Refining a nanobody against Cas2

The starting design is a 126-residue nanobody (VHH) that sits against the CRISPR-associated endoribonuclease Cas2 from Pseudomonadota, mainly through its CDR3 loop. A computer model supplies every structure and every effect of a sequence change described here; none is measured. Residues are numbered sequentially along each chain, not by an antibody scheme.

Target sequence: MPLYVISYDLRAPNKDYQPLWDEMDRLGGHKPLQSVYFLNVNTAKAATLREHLAKFIDDNDQLIVVPFDDRPAHQKANSGTNDWINSNL

Starting nanobody: QVQLQESGGGLVQAGGSLRLSCAASGNISSIEAVGWYRQAPGKERELVASIFGDGSTYYADSVKGRFTISRDNAKNTVYLQMNSLKPEDTAVYYCAAAELYSPRLDKLAERDFAYWGQGTQVTVSS

Predicted structure:
Amino acid sequence: MPLYVISYDLRAPNKDYQPLWDEMDRLGGHKPLQSVYFLNVNTAKAATLREHLAKFIDDNDQLIVVPFDDRPAHQKANSGTNDWINSNL
Amino acid sequence: QVQLQESGGGLVQAGGSLRLSCAASGNISSIEAVGWYRQAPGKERELVASIFGDGSTYYADSVKGRFTISRDNAKNTVYLQMNSLKPEDTAVYYCAAAELYSPRLDKLAERDFAYWGQGTQVTVSS
Repeated sequence: MPLYVISYDLRAPNKDYQPLWDEMDRLGGHKPLQSVYFLNVNTAKAATLREHLAKFIDDNDQLIVVPFDDRPAHQKANSGTNDWINSNL
Repeated sequence: QVQLQESGGGLVQAGGSLRLSCAASGNISSIEAVGWYRQAPGKERELVASIFGDGSTYYADSVKGRFTISRDNAKNTVYLQMNSLKPEDTAVYYCAAAELYSPRLDKLAERDFAYWGQGTQVTVSS
């Protein structure tokens, strides 16, 4: 059951994306960077998580879902990033 | 695609027991959690119990100690054992399955369940 890094490029200027961020937060996510979330989600495939999150974005928005199982390295990530990694890795 | 079929409902006297079954078919390897919902006439549908891929469970307070959810992986079937039944347990019971969950949460929301059975009626007479 891997951890996931989620990266997005949101392109709909009049769309309210707060539901996307609320959903990733509900799933216990952490935002280490402006356009990146870490998630701890049990699913059989990364594609299932991508399909779930795609419900909250526009057709022209970009989204990538990448599993990871090793400790990510970061520089000046948002407060709480190491704590999240320590609690979920 | 996952299909769910409930069985085991019926009429039972207060204090009695029933065991509901939820048989899964199709792409069953995609299922990460199964839940039982119930809906009484004129009431909102409520989550009664869930079982997760790691074997952990959730129960609504109204059924704790009386209901037990379990799984038989060889049969791709989830069971809800209902003991000490009361008239207020009368409802249509629905099996539902989720393809993802976060282990950081204690229970799933209704929107997390992608697949639903047709329901089975449980009637508890006084």

The nanobody's Glu99 to Pro103 lie along a target loop running from Asn40 to Thr43, with Leu100 also reaching the target's helical Thr48 and His52. Further along CDR3, Leu105, Arg111 and Asp112 face a target helix bearing Glu23 and Arg26. From CDR1, Glu32 rests on the target's Asn42 and Thr43. Each candidate is made from the best design so far, called the parent, and compared with it.

The first candidate is R111K. The nanobody's Arg111 forms a salt bridge with the target's Glu23 and lies against the like-charged Arg26. Predicted binding is essentially unchanged, so the parent stays. Lysine keeps these contacts, although the nanobody's Leu105 loses touch with Arg26. Either positive side chain seems able to serve here.

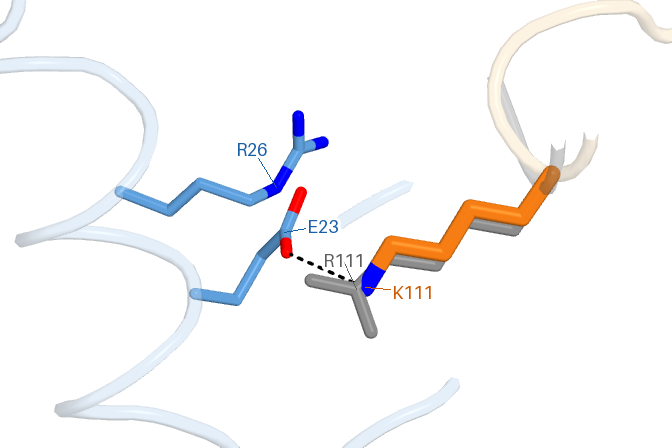
R111K beside the target's Glu23 and Arg26, with the old side chain gray, the new one orange and target residues blue. In every panel, a dashed line is a polar contact in that particular model; the description keeps to bonds found in a majority of the models.

L100F changes a leucine that rests on the target's Val41, Thr48 and His52. This candidate is predicted to bind better and becomes the parent. Phe100 touches Val41 and His52, so it gains no new partners, but its broad ring may cover this partly nonpolar patch more fully.

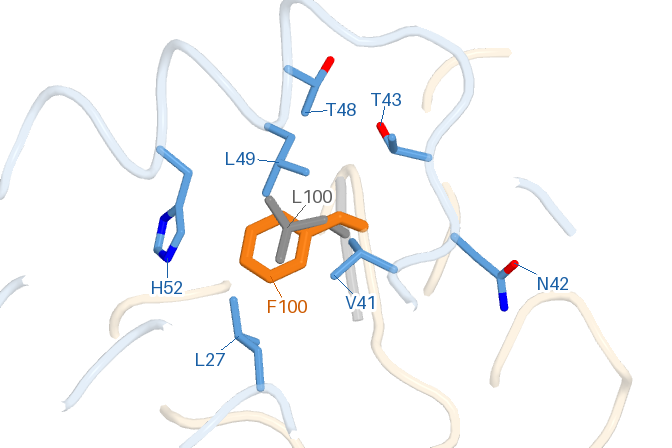
L100F with target residues including Val41, Thr48 and His52.

Next comes E99W, at a glutamate with a backbone-mediated hydrogen bond to the target's Thr43. The change is predicted to impair binding severely and is dropped. The model cannot place the nanobody reliably, leaving no contacts to interpret, though a bulky indole may be a poor fit for this polar spot.

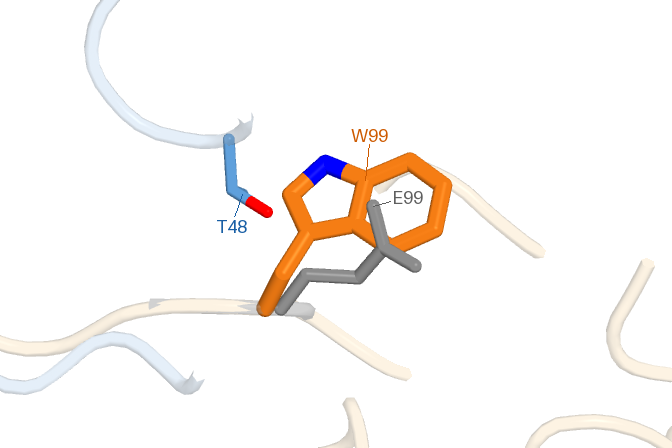
E99W near the target's Thr48.

A109R replaces an alanine that only grazes the target's Arg26. The candidate is predicted to bind worse, and the parent stands. Arg109 gains a salt bridge to Glu23 but also lies against Arg26, while the nanobody's Arg111 is no longer close to that residue. Repulsion between Arg109 and Arg26 plausibly outweighs the new bridge.

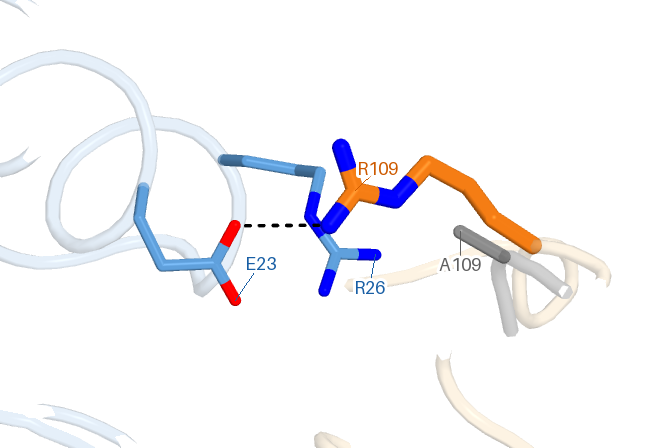
A109R with the target's Glu23 and Arg26.

In CDR1, S30A alters a serine in faint contact with the target's Ala44. It makes no appreciable difference to predicted binding and is not kept. Ala30 has no consistent partner, suggesting that the serine contributes little.

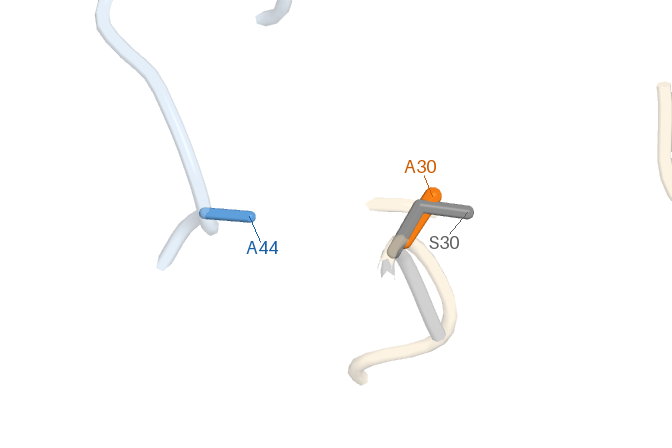
S30A near the target's Ala44.

One candidate combines F100Q and R104Y. Phe100 lies on the target's Val41 and His52, while Arg104 touches its Gly28 and hydrogen-bonds to its Asn88. The pair is predicted to bind far worse and is discarded. No dependable pose emerges. Trading a buried-looking hydrophobic ring for a polar amide is a plausible cause, but the effects of the two changes cannot be separated.

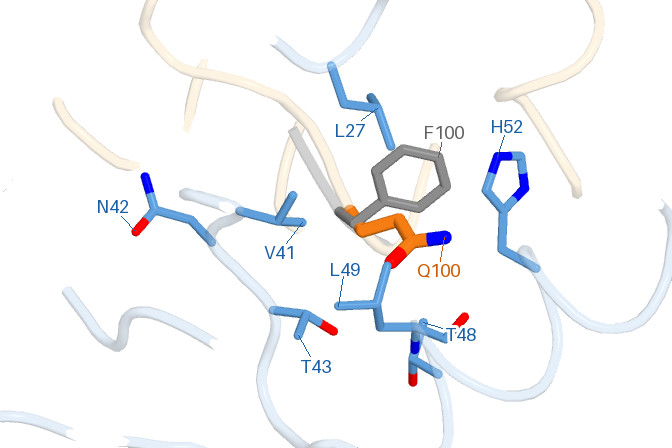
F100Q laid onto the parent's pose, with target residues including Val41, Thr48 and His52.

F100S with R111F changes both the ring on the target's Val41 and His52 and the arginine paired with its Glu23. Together they are predicted to impair binding greatly, so neither is kept. The nanobody's position again becomes uncertain. Serine offers little surface for packing and phenylalanine cannot form a salt bridge, so either or both could be responsible.

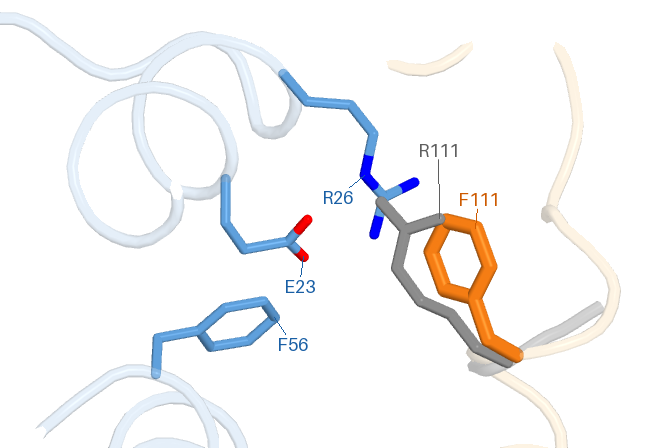
R111F laid onto the parent's pose, with the target's Glu23, Arg26 and Phe56.

Y101L changes a tyrosine that lies against the target's Asn42 and makes hydrogen bonds to it, including one between the two backbones. The result is predicted to bind much worse and is set aside. It has no reliable pose. Leucine could in principle keep the backbone bond, so the loss probably reflects a need for tyrosine's flat ring or its hydroxyl.

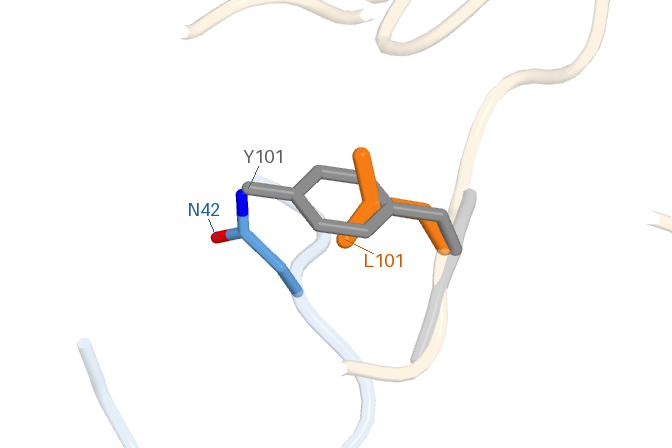
Y101L beside the target's Asn42.

D112G removes an aspartate that forms a salt bridge with the target's Arg26 while sitting near the like-charged Glu23. A steep fall in predicted binding follows, and the parent is retained. The model finds no convincing placement. The bridge likely matters more than the nearby repulsion, and glycine may also loosen CDR3.

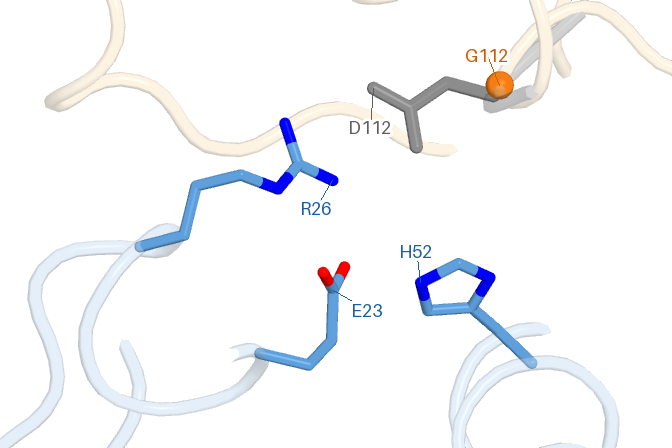
D112G laid onto the parent's pose, with the target's Glu23, Arg26 and His52.

S29T changes another CDR1 serine that just brushes the target's Ala44. The candidate is predicted to bind about as well as the parent, which stays. Threonine makes the same marginal contact, so its extra methyl group apparently finds little to pack against.

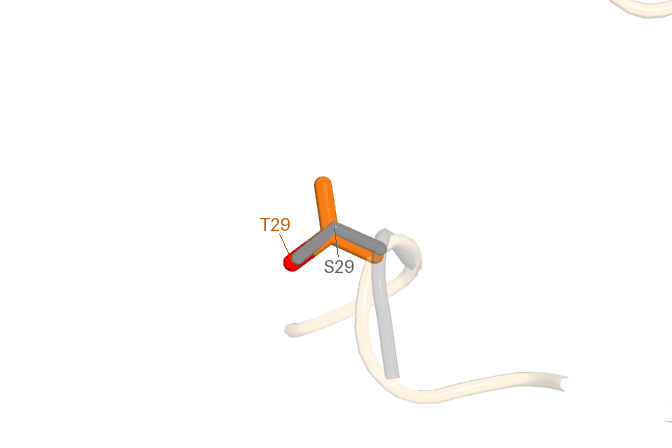
S29T, with no target residue close enough to be drawn.

A109L returns to the alanine at the fringe of the target's Arg26. This change is predicted to improve binding and is carried forward. Leu109 now packs against Arg26. An arginine's hydrocarbon stem offers nonpolar surface, and leucine can probably use it without the repulsion that Arg109 brings.

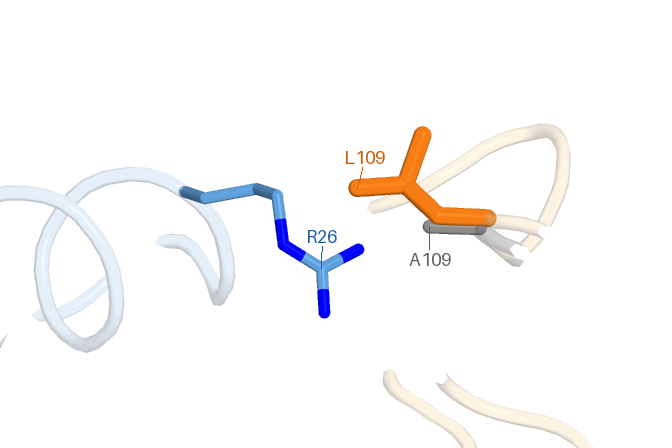
A109L beside the target's Arg26.

With S102R, the residue replaced is a serine that hydrogen-bonds to the backbone of the target's Leu27 and Asn40. The candidate is predicted to bind far worse and goes no further. Its pose is unresolved, but a small hydroxyl tucked against the target's main chain probably leaves no room for a long, charged replacement.

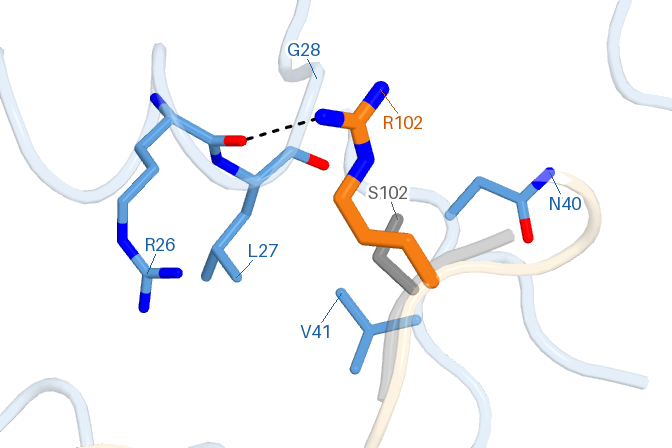
S102R among target residues including Arg26, Leu27 and Asn40.

E99D shortens the glutamate whose hydrogen bond to the target's Thr43 runs through the backbone. It is predicted to impair binding and is not adopted. Asp99 rests on the target's Thr48, and the Thr43 bond is gone. As the charge is preserved, glutamate's length and flexibility seem to matter.

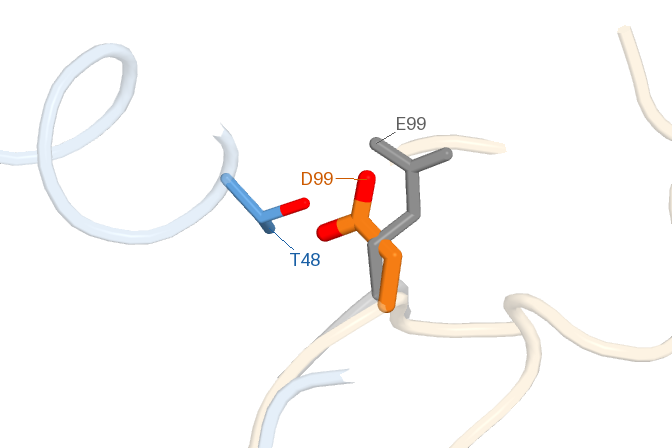
E99D beside the target's Thr48.

S30L and E32L arrive together in CDR1. Ser30 skims the target's Ala44, while Glu32 lies on Asn42 and Thr43 and, in this parent, hydrogen-bonds to the Ala44 backbone. The candidate is predicted to bind better and becomes the parent. Leu30 only brushes Ala44 and Lys45, whereas Leu32 packs on Asn42, Thr43 and Ala44. In CDR3, Glu99 trades its Thr43 bond for one to the target's Thr48, which Phe100 now touches too. More nonpolar contact with the loop may explain the gain, but neither change can be credited alone.

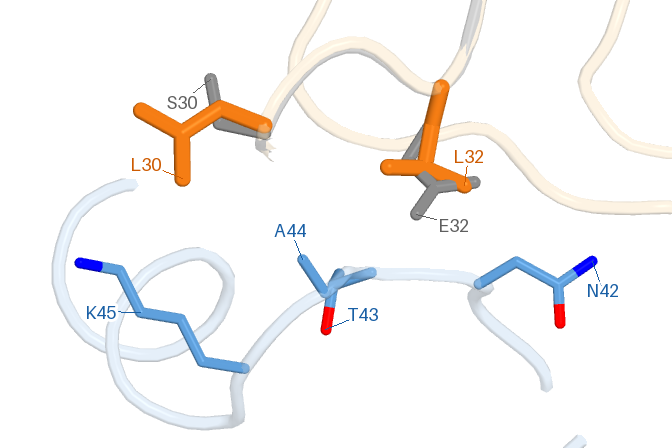
E32L and S30L along the target's Asn42, Thr43, Ala44 and Lys45.

R104A trims an arginine that contacts the target's Gly28 and Asn40 and hydrogen-bonds to its Asn88. Predicted binding improves, and the change is kept. Ala104 makes only glancing contact with Arg26, Leu27 and Gly28, so the contacts do not explain the gain. Arginine may cost more to confine and strip of water than its interactions repay.

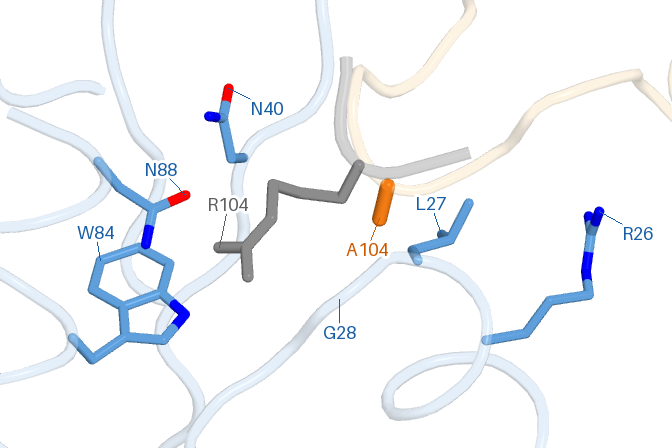
R104A with target residues including Gly28, Asn40 and Asn88.

F100L restores the original leucine in place of the ring now lying on the target's Val41, Thr48 and His52. This candidate is predicted to bind much worse, so Phe100 stays. Leu100 keeps Val41 and His52 but misses Thr48. The nanobody's Glu99 loses its Thr48 bond and comes near the target's like-charged Glu51, while Leu32 gains contact with Asn42. The ring probably both fills the patch and holds its neighbor in a favorable position.

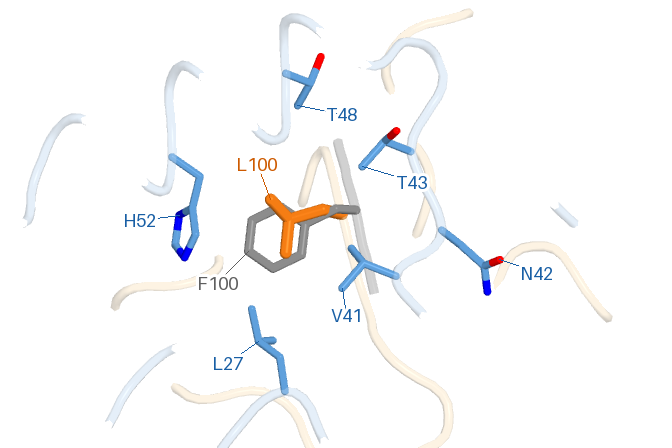
F100L with target residues including Val41, Thr48 and His52.

The best design overall carries S30L, E32L, L100F, R104A and A109L. It is predicted to bind far better than the starting design, with moderate confidence in the modelled interface. In the final model, Glu99 bonds to both Thr43 and Thr48 of the target, and Leu32 packs on Thr43.

Final nanobody: QVQLQESGGGLVQAGGSLRLSCAASGNISLILAVGWYRQAPGKERELVASIFGDGSTYYADSVKGRFTISRDNAKNTVYLQMNSLKPEDTAVYYCAAAEFYSPALDKLLERDFAYWGQGTQVTVSS

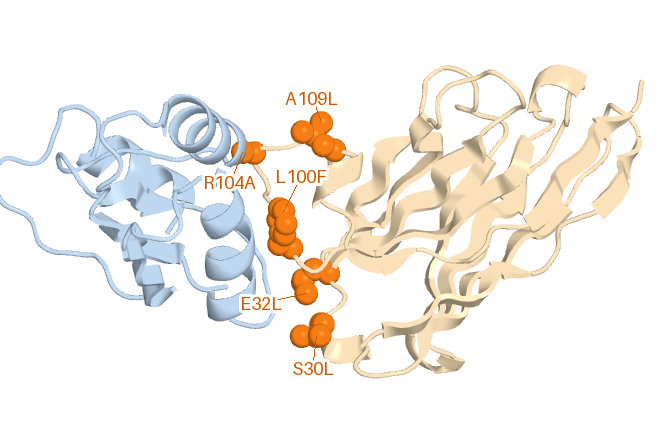
The whole final complex, with the target pale blue, the nanobody pale orange and side chains that differ from the start as orange spheres.

Against this target, the predictions favor an interface carried by CDR3. It needs glutamate at 99 beside the target's Thr43 and Thr48, an aromatic ring at 100 over Val41 and His52, tyrosine at 101 against Asn42, and a small hydrogen-bonding serine at 102 against the backbone of Leu27 and Asn40. Facing the charged helix, the favored arrangement is a positive side chain at 111 for Glu23, aspartate at 112 for Arg26, and leucine at 109 to pack on that same arginine. Alanine is preferred to arginine at 104. In CDR1, leucines at 30 and 32 help as a pair, while small swaps at 29 and 30 matter little.

The predictions argue against shrinking the side chain at 100, replacing Glu99 with a shorter or bulkier residue, crowding position 102, giving up Tyr101 or Asp112, or adding a positive charge at 109 beside the target's Arg26.